# Changing a nanobody against a cyclophilin-like fold protein

The target is a cyclophilin-like fold protein from Sedimentibacter sp.: MQTVNIQAGDKNFTVVMYDNGSAHTIAQEMPFTLNMDDFASQEKVTKLSFDLPSTSTVVPAAINAGYIYLWSGNNLVLFYTTFSNSYSYVPIGYITDVFGLTDALGSDSVEVTFSIK

The starting nanobody, numbered sequentially: QVQLVESGGGSVQAGGSLRLSCAASGSTISDYSVAWFRQAPGKGREGVAVINGGTTYADAVKGRFTISQDNAKNTLYLQMNSLKPEDTAMYYCAAARYITAAAFFGGILGDGYWGQGTQVTVSS

The predicted pose of the binder on its target:
Amino acid sequence: MQTVNIQAGDKNFTVVMYDNGSAHTIAQEMPFTLNMDDFASQEKVTKLSFDLPSTSTVVPAAINAGYIYLWSGNNLVLFYTTFSNSYSYVPIGYITDVFGLTDALGSDSVEVTFSIK
Amino acid sequence: QVQLVESGGGSVQAGGSLRLSCAASGSTISDYSVAWFRQAPGKGREGVAVINGGTTYADAVKGRFTISQDNAKNTLYLQMNSLKPEDTAMYYCAAARYITAAAFFGGILGDGYWGQGTQVTVSS
């Protein structure tokens, strides 16, 4: 599995990318910066500007902080809270060490830069 | 096991205000993520406002609508100011253990509870 970096503010986080078509396409577009909006103090969201291939979805039993998914085509979500889940997502990757993630993301919109390690 | 009953809908001229209420019973509303959704005729249901750990509003209503809850009364509110004809819709109260962005913008709750809806009509 490929590892990538995400940077929010002055903090960097290592992401392990899953091995699927959407995750590969996202990695091929790196480096890029996204302005991610906050959803209800739970997750950061944005719509990607590029096309993604059809990719199988999963319904993870739990969402964990640091996990990255897609929904409805090209909507990217970075979760920074942990909760039980019943919704369907394309798995993209996960942050290996979430220490400091909530503080780095903040309560408002945040710029997040994705790059290959 | 949660019952939700909306009230406060009606007809109002553009620029006016309405306050919707959603009385909950069967469970304590503070144990849930709560939201207002709306559905205009011939359109899909869309999220309007949600309270989870924090709040989020649909872009179309930001600055005009305010979601709030009164835990002592077990009631959710939607204050709607500066109403526009495009706000005309059936408004639904909803509750679920968690409401994600996918659920909110998609207008679908998995294991969620819905009220019967209250009509809001805004005329020019």

All structures and binding effects here are computed predictions, not measurements, and may be mistaken.

## Gly53 to Asn, Tyr98 to Gly

In the nanobody's CDR2 loop, Gly53 grazes the target's Ala40 and Ser41. In CDR3, Tyr98 rests on target Phe83 and makes a backbone hydrogen bond to Tyr87. What happens when one site gains a side chain and the other loses one?

The step is predicted to be beneficial, and this design becomes the parent for further changes. Asn53 hydrogen-bonds to the backbone at target Ala40 and Ser41, while Gly98 keeps only faint contact. The added CDR2 bonds may outweigh the lost ring.

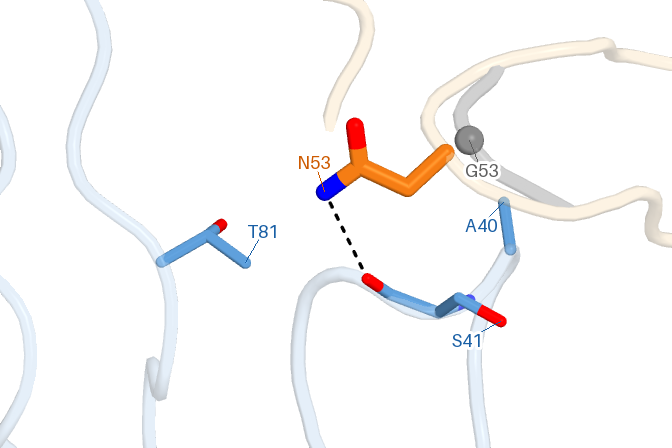
Gly53 to Asn near target Ala40, Ser41 and Thr81, with the old side chain gray, the new orange and target residues blue. Here and below, any dashes link polar atoms that lie close in one sampled model; the discussion ignores those that don't recur across predictions.

## Thr100 to Tyr, Ala103 to Asn

Thr100 packs against the target's Phe79 and Phe83 and hydrogen-bonds to Tyr89; Ala103 lies against target Tyr87. Will larger polar residues suit these aromatic surroundings?

The predicted effect is strongly deleterious, so the parent stays. The nanobody shifts, Tyr100 reaches target Ser84 and Asn85 but loses Phe79 and Tyr89, and Asn103 hardly meets Tyr87. The ring may be too large for threonine's place.

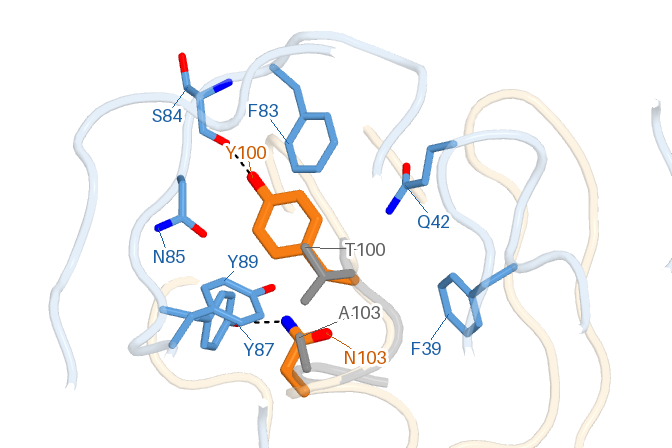
Thr100 to Tyr and Ala103 to Asn, with target Phe83, Ser84, Asn85, Tyr87 and Tyr89.

## Asn52 to Ala, Phe105 to Tyr

Asn52 touches the target's Ala40 and hydrogen-bonds to Gln42, while Phe105 sits against target Phe39 and Trp71. How does removing an amide and adding a hydroxyl play out?

This pair is predicted to be beneficial and is carried forward. Ala52 gives up the hydrogen bond, neighboring Asn53 loses its bond to target Ala40, and Tyr105 keeps the same aromatic partners. The contacts do not explain the gain.

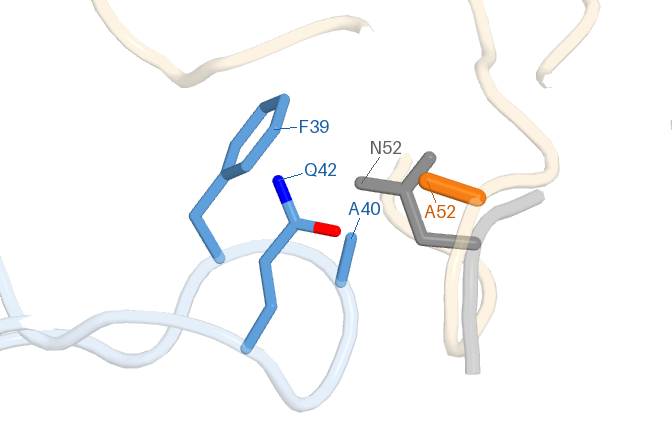
Asn52 to Ala beside target Phe39, Ala40 and Gln42.

## Gly54 to Ala, Asp111 to Glu

Gly54 forms a backbone-to-backbone hydrogen bond with target Ala40, and Asp111 touches and bonds to target Ser86. Does one extra carbon at each site matter?

The step is predicted to be neutral, leaving the parent in place. Both bonds survive, and Ala54 adds packing on target Ala40, perhaps offset by nanobody Thr56 losing its bond there.

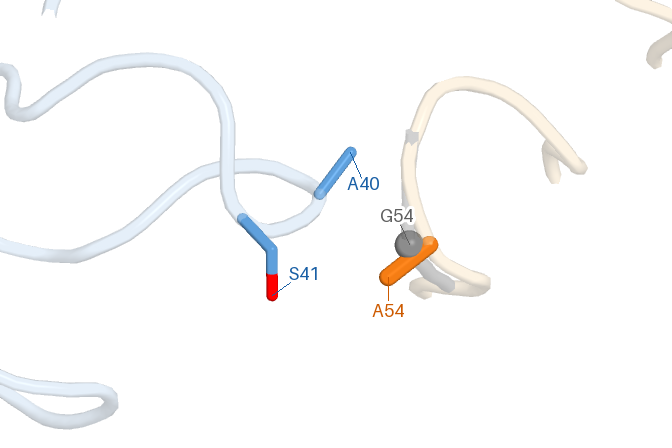
Gly54 to Ala beside target Ala40 and Ser41.

## Ala52 to Ser, Gly54 to Leu

Ala52 only brushes the target's Ala40 and Gln42, and Gly54 binds Ala40 through its backbone. What do a hydroxyl and a longer hydrophobic side chain bring?

A strongly deleterious effect is predicted, and both are dropped. Yet Ser52 bonds to target Gln42, and Leu54 keeps the backbone bond while packing on Ala40 and Ser41. Bulk at 54 may strain the loop, a cost the contacts would not reveal.

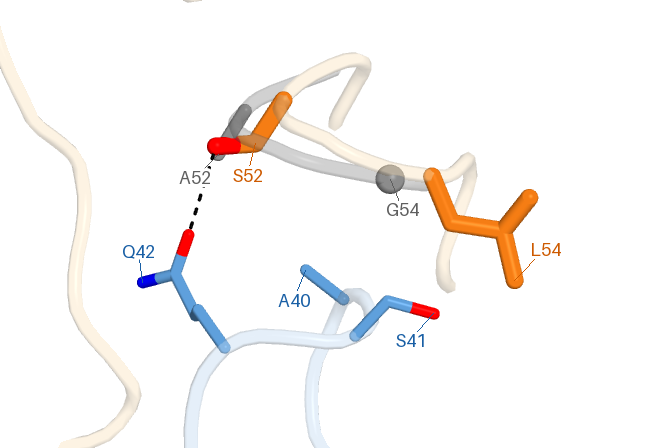
Gly54 to Leu and Ala52 to Ser, with target Ala40, Ser41 and Gln42.

## Val50 to Pro, Ala101 to Glu

Val50 and Ala101 both lean on the target's Phe39, and Ala101's backbone bonds to Glu43. How do a proline and an acid fare here?

They are predicted to be strongly deleterious, and the parent stands. Pro50 still meets target Phe39. Glu101 reaches target Val45 and Trp71 but brings its negative charge close to Glu43, while nanobody Tyr105 and Asp111 lose contacts. Crowding and repulsion are plausible causes, as is proline disturbing the backbone.

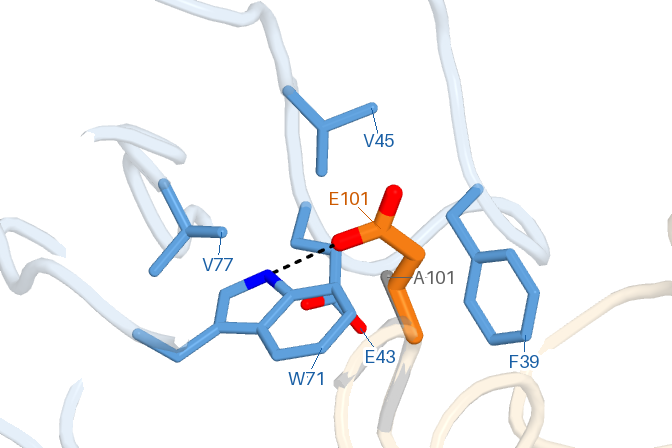
Ala101 to Glu among target Phe39, Glu43, Val45 and Trp71.

## Arg97 to Thr, Thr100 to Leu

Arg97 skims the target's Ser84, while Thr100 combines aromatic packing with a hydrogen bond to target Tyr89. Which suits position 100, threonine or a purely hydrophobic residue?

The prediction is deleterious, and neither change is kept. Thr97 remains peripheral. Leu100 touches target Phe79, Phe83, Tyr87 and Tyr89 but, like tyrosine earlier, loses the Tyr89 bond, suggesting that threonine's small size and hydroxyl matter.

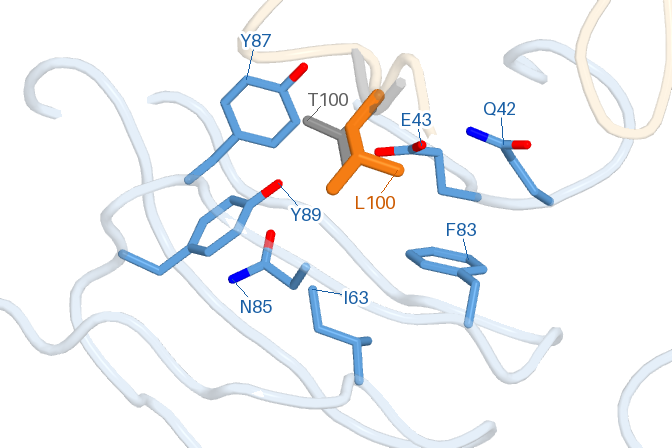
Thr100 to Leu near target Phe83, Tyr87 and Tyr89.

## Asn53 to Gly, Ile108 to Asp

Asn53 bonds to the target's Ser41 and Gln42, and CDR3's Ile108 rests on target Tyr87. What follows from restoring glycine and swapping a hydrophobe for an acid?

The outcome is predicted to be neutral, so the parent is retained. Gly53 makes backbone bonds to target Ala40 and Gln42. Asp108 largely leaves target Tyr87, but nanobody Gly98, Thr100 and Ala103 engage that residue, possibly compensating.

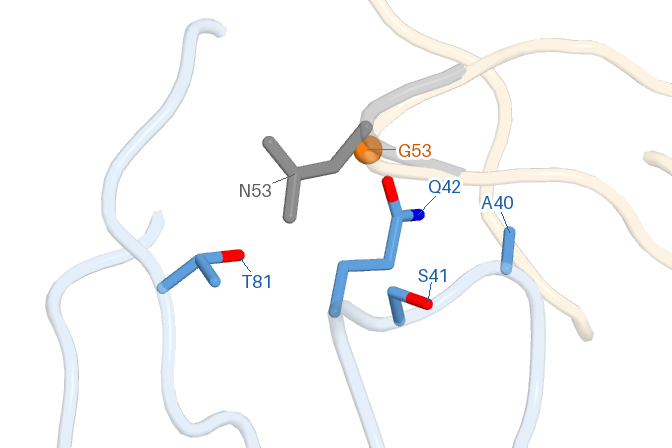
Asn53 to Gly, with target Ala40, Ser41, Gln42 and Thr81.

## Gly54 to Ile, Leu109 to Phe

Gly54 has its backbone bond to target Ala40, whereas Leu109 makes no lasting contact with the target. What does added bulk do at each?

This step is predicted to be strongly deleterious and is discarded. Ile54 touches target Ala40 and Ser41 but loses the bond; Phe109 stays off the interface. Taken with leucine and alanine, this suggests that position 54 accepts only small residues.

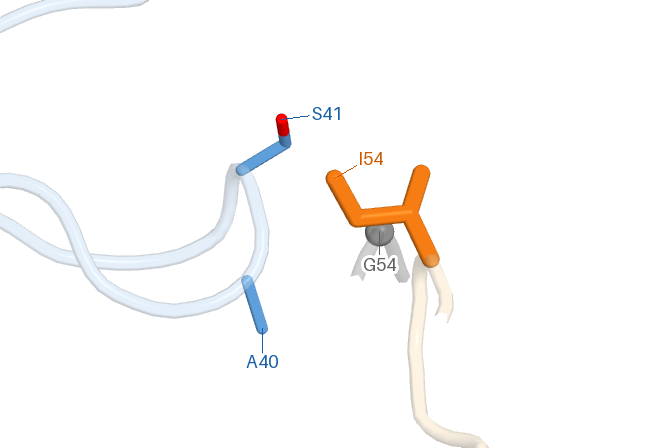
Gly54 to Ile next to target Ala40 and Ser41.

## Asn53 to Leu, Ala101 to Met

Asn53 hydrogen-bonds to target Ser41 and Gln42, and Ala101 sits by target Phe39 and Glu43. Can hydrophobic side chains serve at both sites?

The pair is predicted to be strongly deleterious, and the parent holds. Leu53 touches target Ser41 and Thr81 without hydrogen bonds. Met101 extends to target Val45 and Trp71, and nanobody Tyr105 and Asp111 lose the same contacts as with glutamate. Since methionine is uncharged, size is the likelier shared problem.

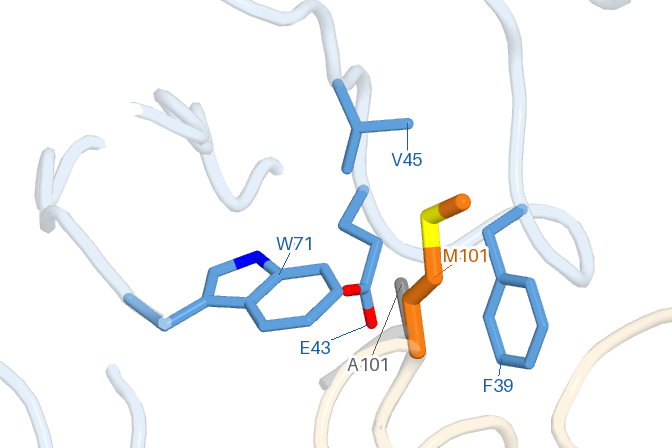
Ala101 to Met among target Phe39, Glu43, Val45 and Trp71.

## Arg97 to Ser, Ala102 to Ser

Arg97 lies at the fringe near target Ser84, and Ala102 nestles among target Trp71, Tyr87 and Tyr89. What difference do two serines make?

Their predicted effect is neutral, and the parent is unchanged. Ser97 has no stable contact. Ser102 gains a hydrogen bond to target Tyr89 but loses packing on Tyr87, perhaps an even trade.

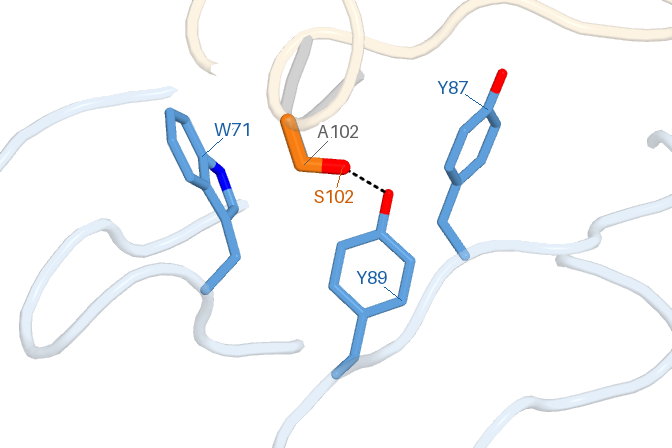
Ala102 to Ser with target Trp71, Tyr87 and Tyr89.

## Asn53 to Asp, Ala102 to Thr, Gly110 to Glu

Asn53 bonds to target Ser41 and Gln42, Ala102 packs among the target's aromatic rings, and Gly110 grazes target Ser86. How does the interface respond to two acids and a threonine?

The combination is predicted to be strongly deleterious and is set aside. Thr102 makes the contacts serine did, Glu110 lies against target Ser86 and Tyr87, and Asp53 loses both hydrogen bonds. Aspartate's side chain cannot donate to a backbone carbonyl, which may contribute, though any of the three could be responsible.

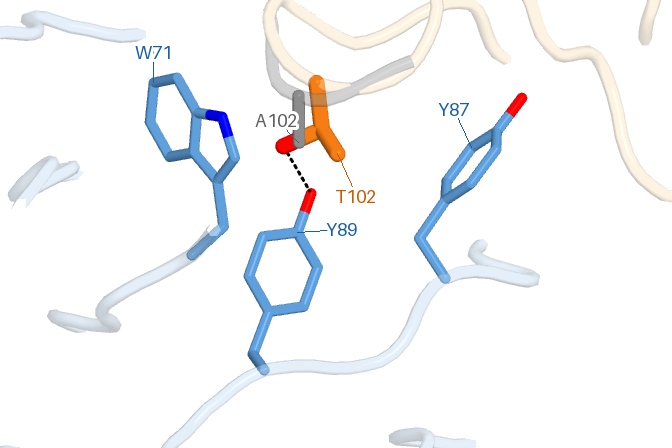
Ala102 to Thr with target Trp71, Tyr87 and Tyr89.

## Arg97 to Lys, Ala103 to Met, Gly110 to Pro

In the parent, Arg97, Ala103 and Gly110 only brush the target's Ser84, Tyr87 and Ser86, respectively. What comes of changing three such marginal residues?

The step is predicted to be beneficial and supplies the new parent. Lys97 stays peripheral, while Met103 and Pro110 both pack on target Ser86 and Tyr87. Covering this patch with nonpolar side chains probably helps, and proline may also stiffen the loop.

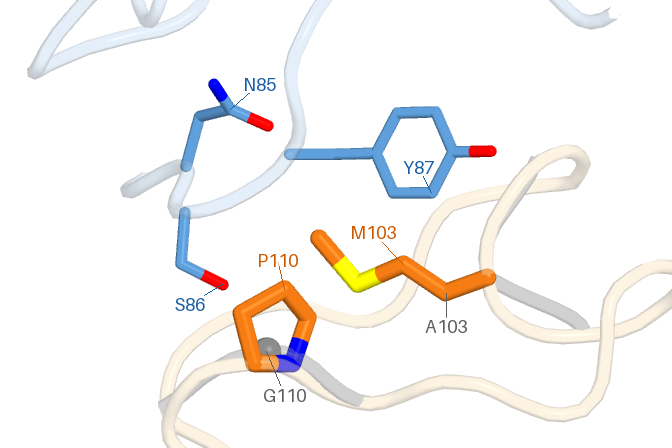
Ala103 to Met and Gly110 to Pro beside target Asn85, Ser86 and Tyr87.

## Ala52 to Asn, Met103 to Ala, Pro110 to Gly

Ala52 hardly contacts target Ala40 and Gln42, while Met103 and Pro110 cover target Ser86 and Tyr87. What happens when all three return to their starting residues?

The reversal is predicted to be deleterious, so the parent remains. Asn52 recovers its bond to target Gln42, but Ala103 and Gly110 leave the patch nearly bare. This fits a role for that packing, although position 52 could also contribute.

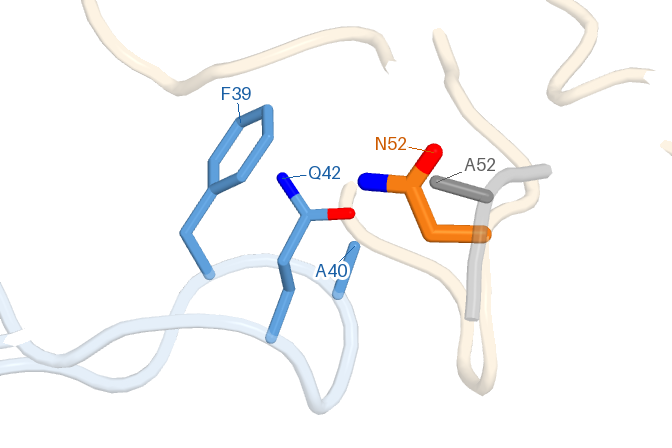
Ala52 to Asn near target Phe39, Ala40 and Gln42.

## Thr56 to Ile, Ile99 to Met, Ala101 to Ser

Thr56 packs on target Phe39 and bonds to Ala40's backbone. Ile99 and Ala101 make backbone bonds to target Gln42 and Glu43. What is the effect of removing one hydroxyl, adding another and exchanging a hydrophobe?

A deleterious result is predicted, and none is adopted. Met99 keeps its bond, and Ser101 adds one to target Glu43, but Ile56 loses the bond to Ala40. That loss may matter, or position 101 may have little room even for serine.

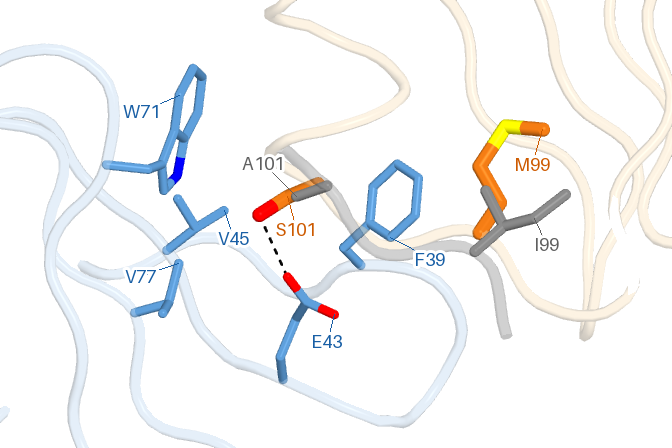
Ala101 to Ser and Ile99 to Met, with target Phe39, Glu43, Val45 and Trp71.

## What the target asks of a binder

The best design carries Ala52, Asn53, Lys97, Gly98, Met103, Tyr105 and Pro110, and is predicted to bind far better than the start, with a confidently modelled interface: QVQLVESGGGSVQAGGSLRLSCAASGSTISDYSVAWFRQAPGKGREGVAVIANGTTYADAVKGRFTISQDNAKNTLYLQMNSLKPEDTAMYYCAAAKGITAAMFYGGILPDGYWGQGTQVTVSS

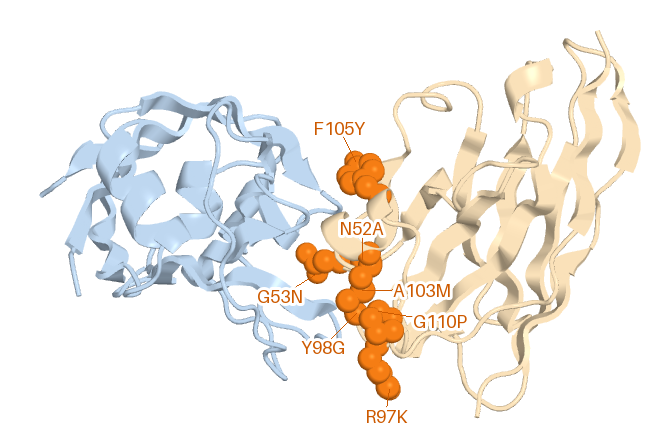
The final complex, with the target pale blue, the nanobody pale orange and side chains that differ from the start as orange spheres.

The predictions favor a nanobody that surrounds the target's Phe39 with Val50, Thr56, Ala101, Phe104 and Tyr105, and hydrogen-bonds along target Ala40 to Glu43, largely through backbone atoms. That arrangement appears to suit alanine at nanobody positions 52 and 101, asparagine or glycine at 53, and glycine or alanine at 54.

Against the target's Trp71, Phe79, Phe83 and Tyr89, they favor compact residues: threonine at nanobody position 100 and alanine or serine at 102. Larger nonpolar side chains belong at 103 and 110, over target Ser86 and Tyr87.

They disfavor bulk at 54, 100 and 101, an acid beside target Glu43, and changes that strip position 53 of its hydrogen bonds. Each preference is inferred from changes made in combination, and extra contacts alone are a poor guide to predicted binding.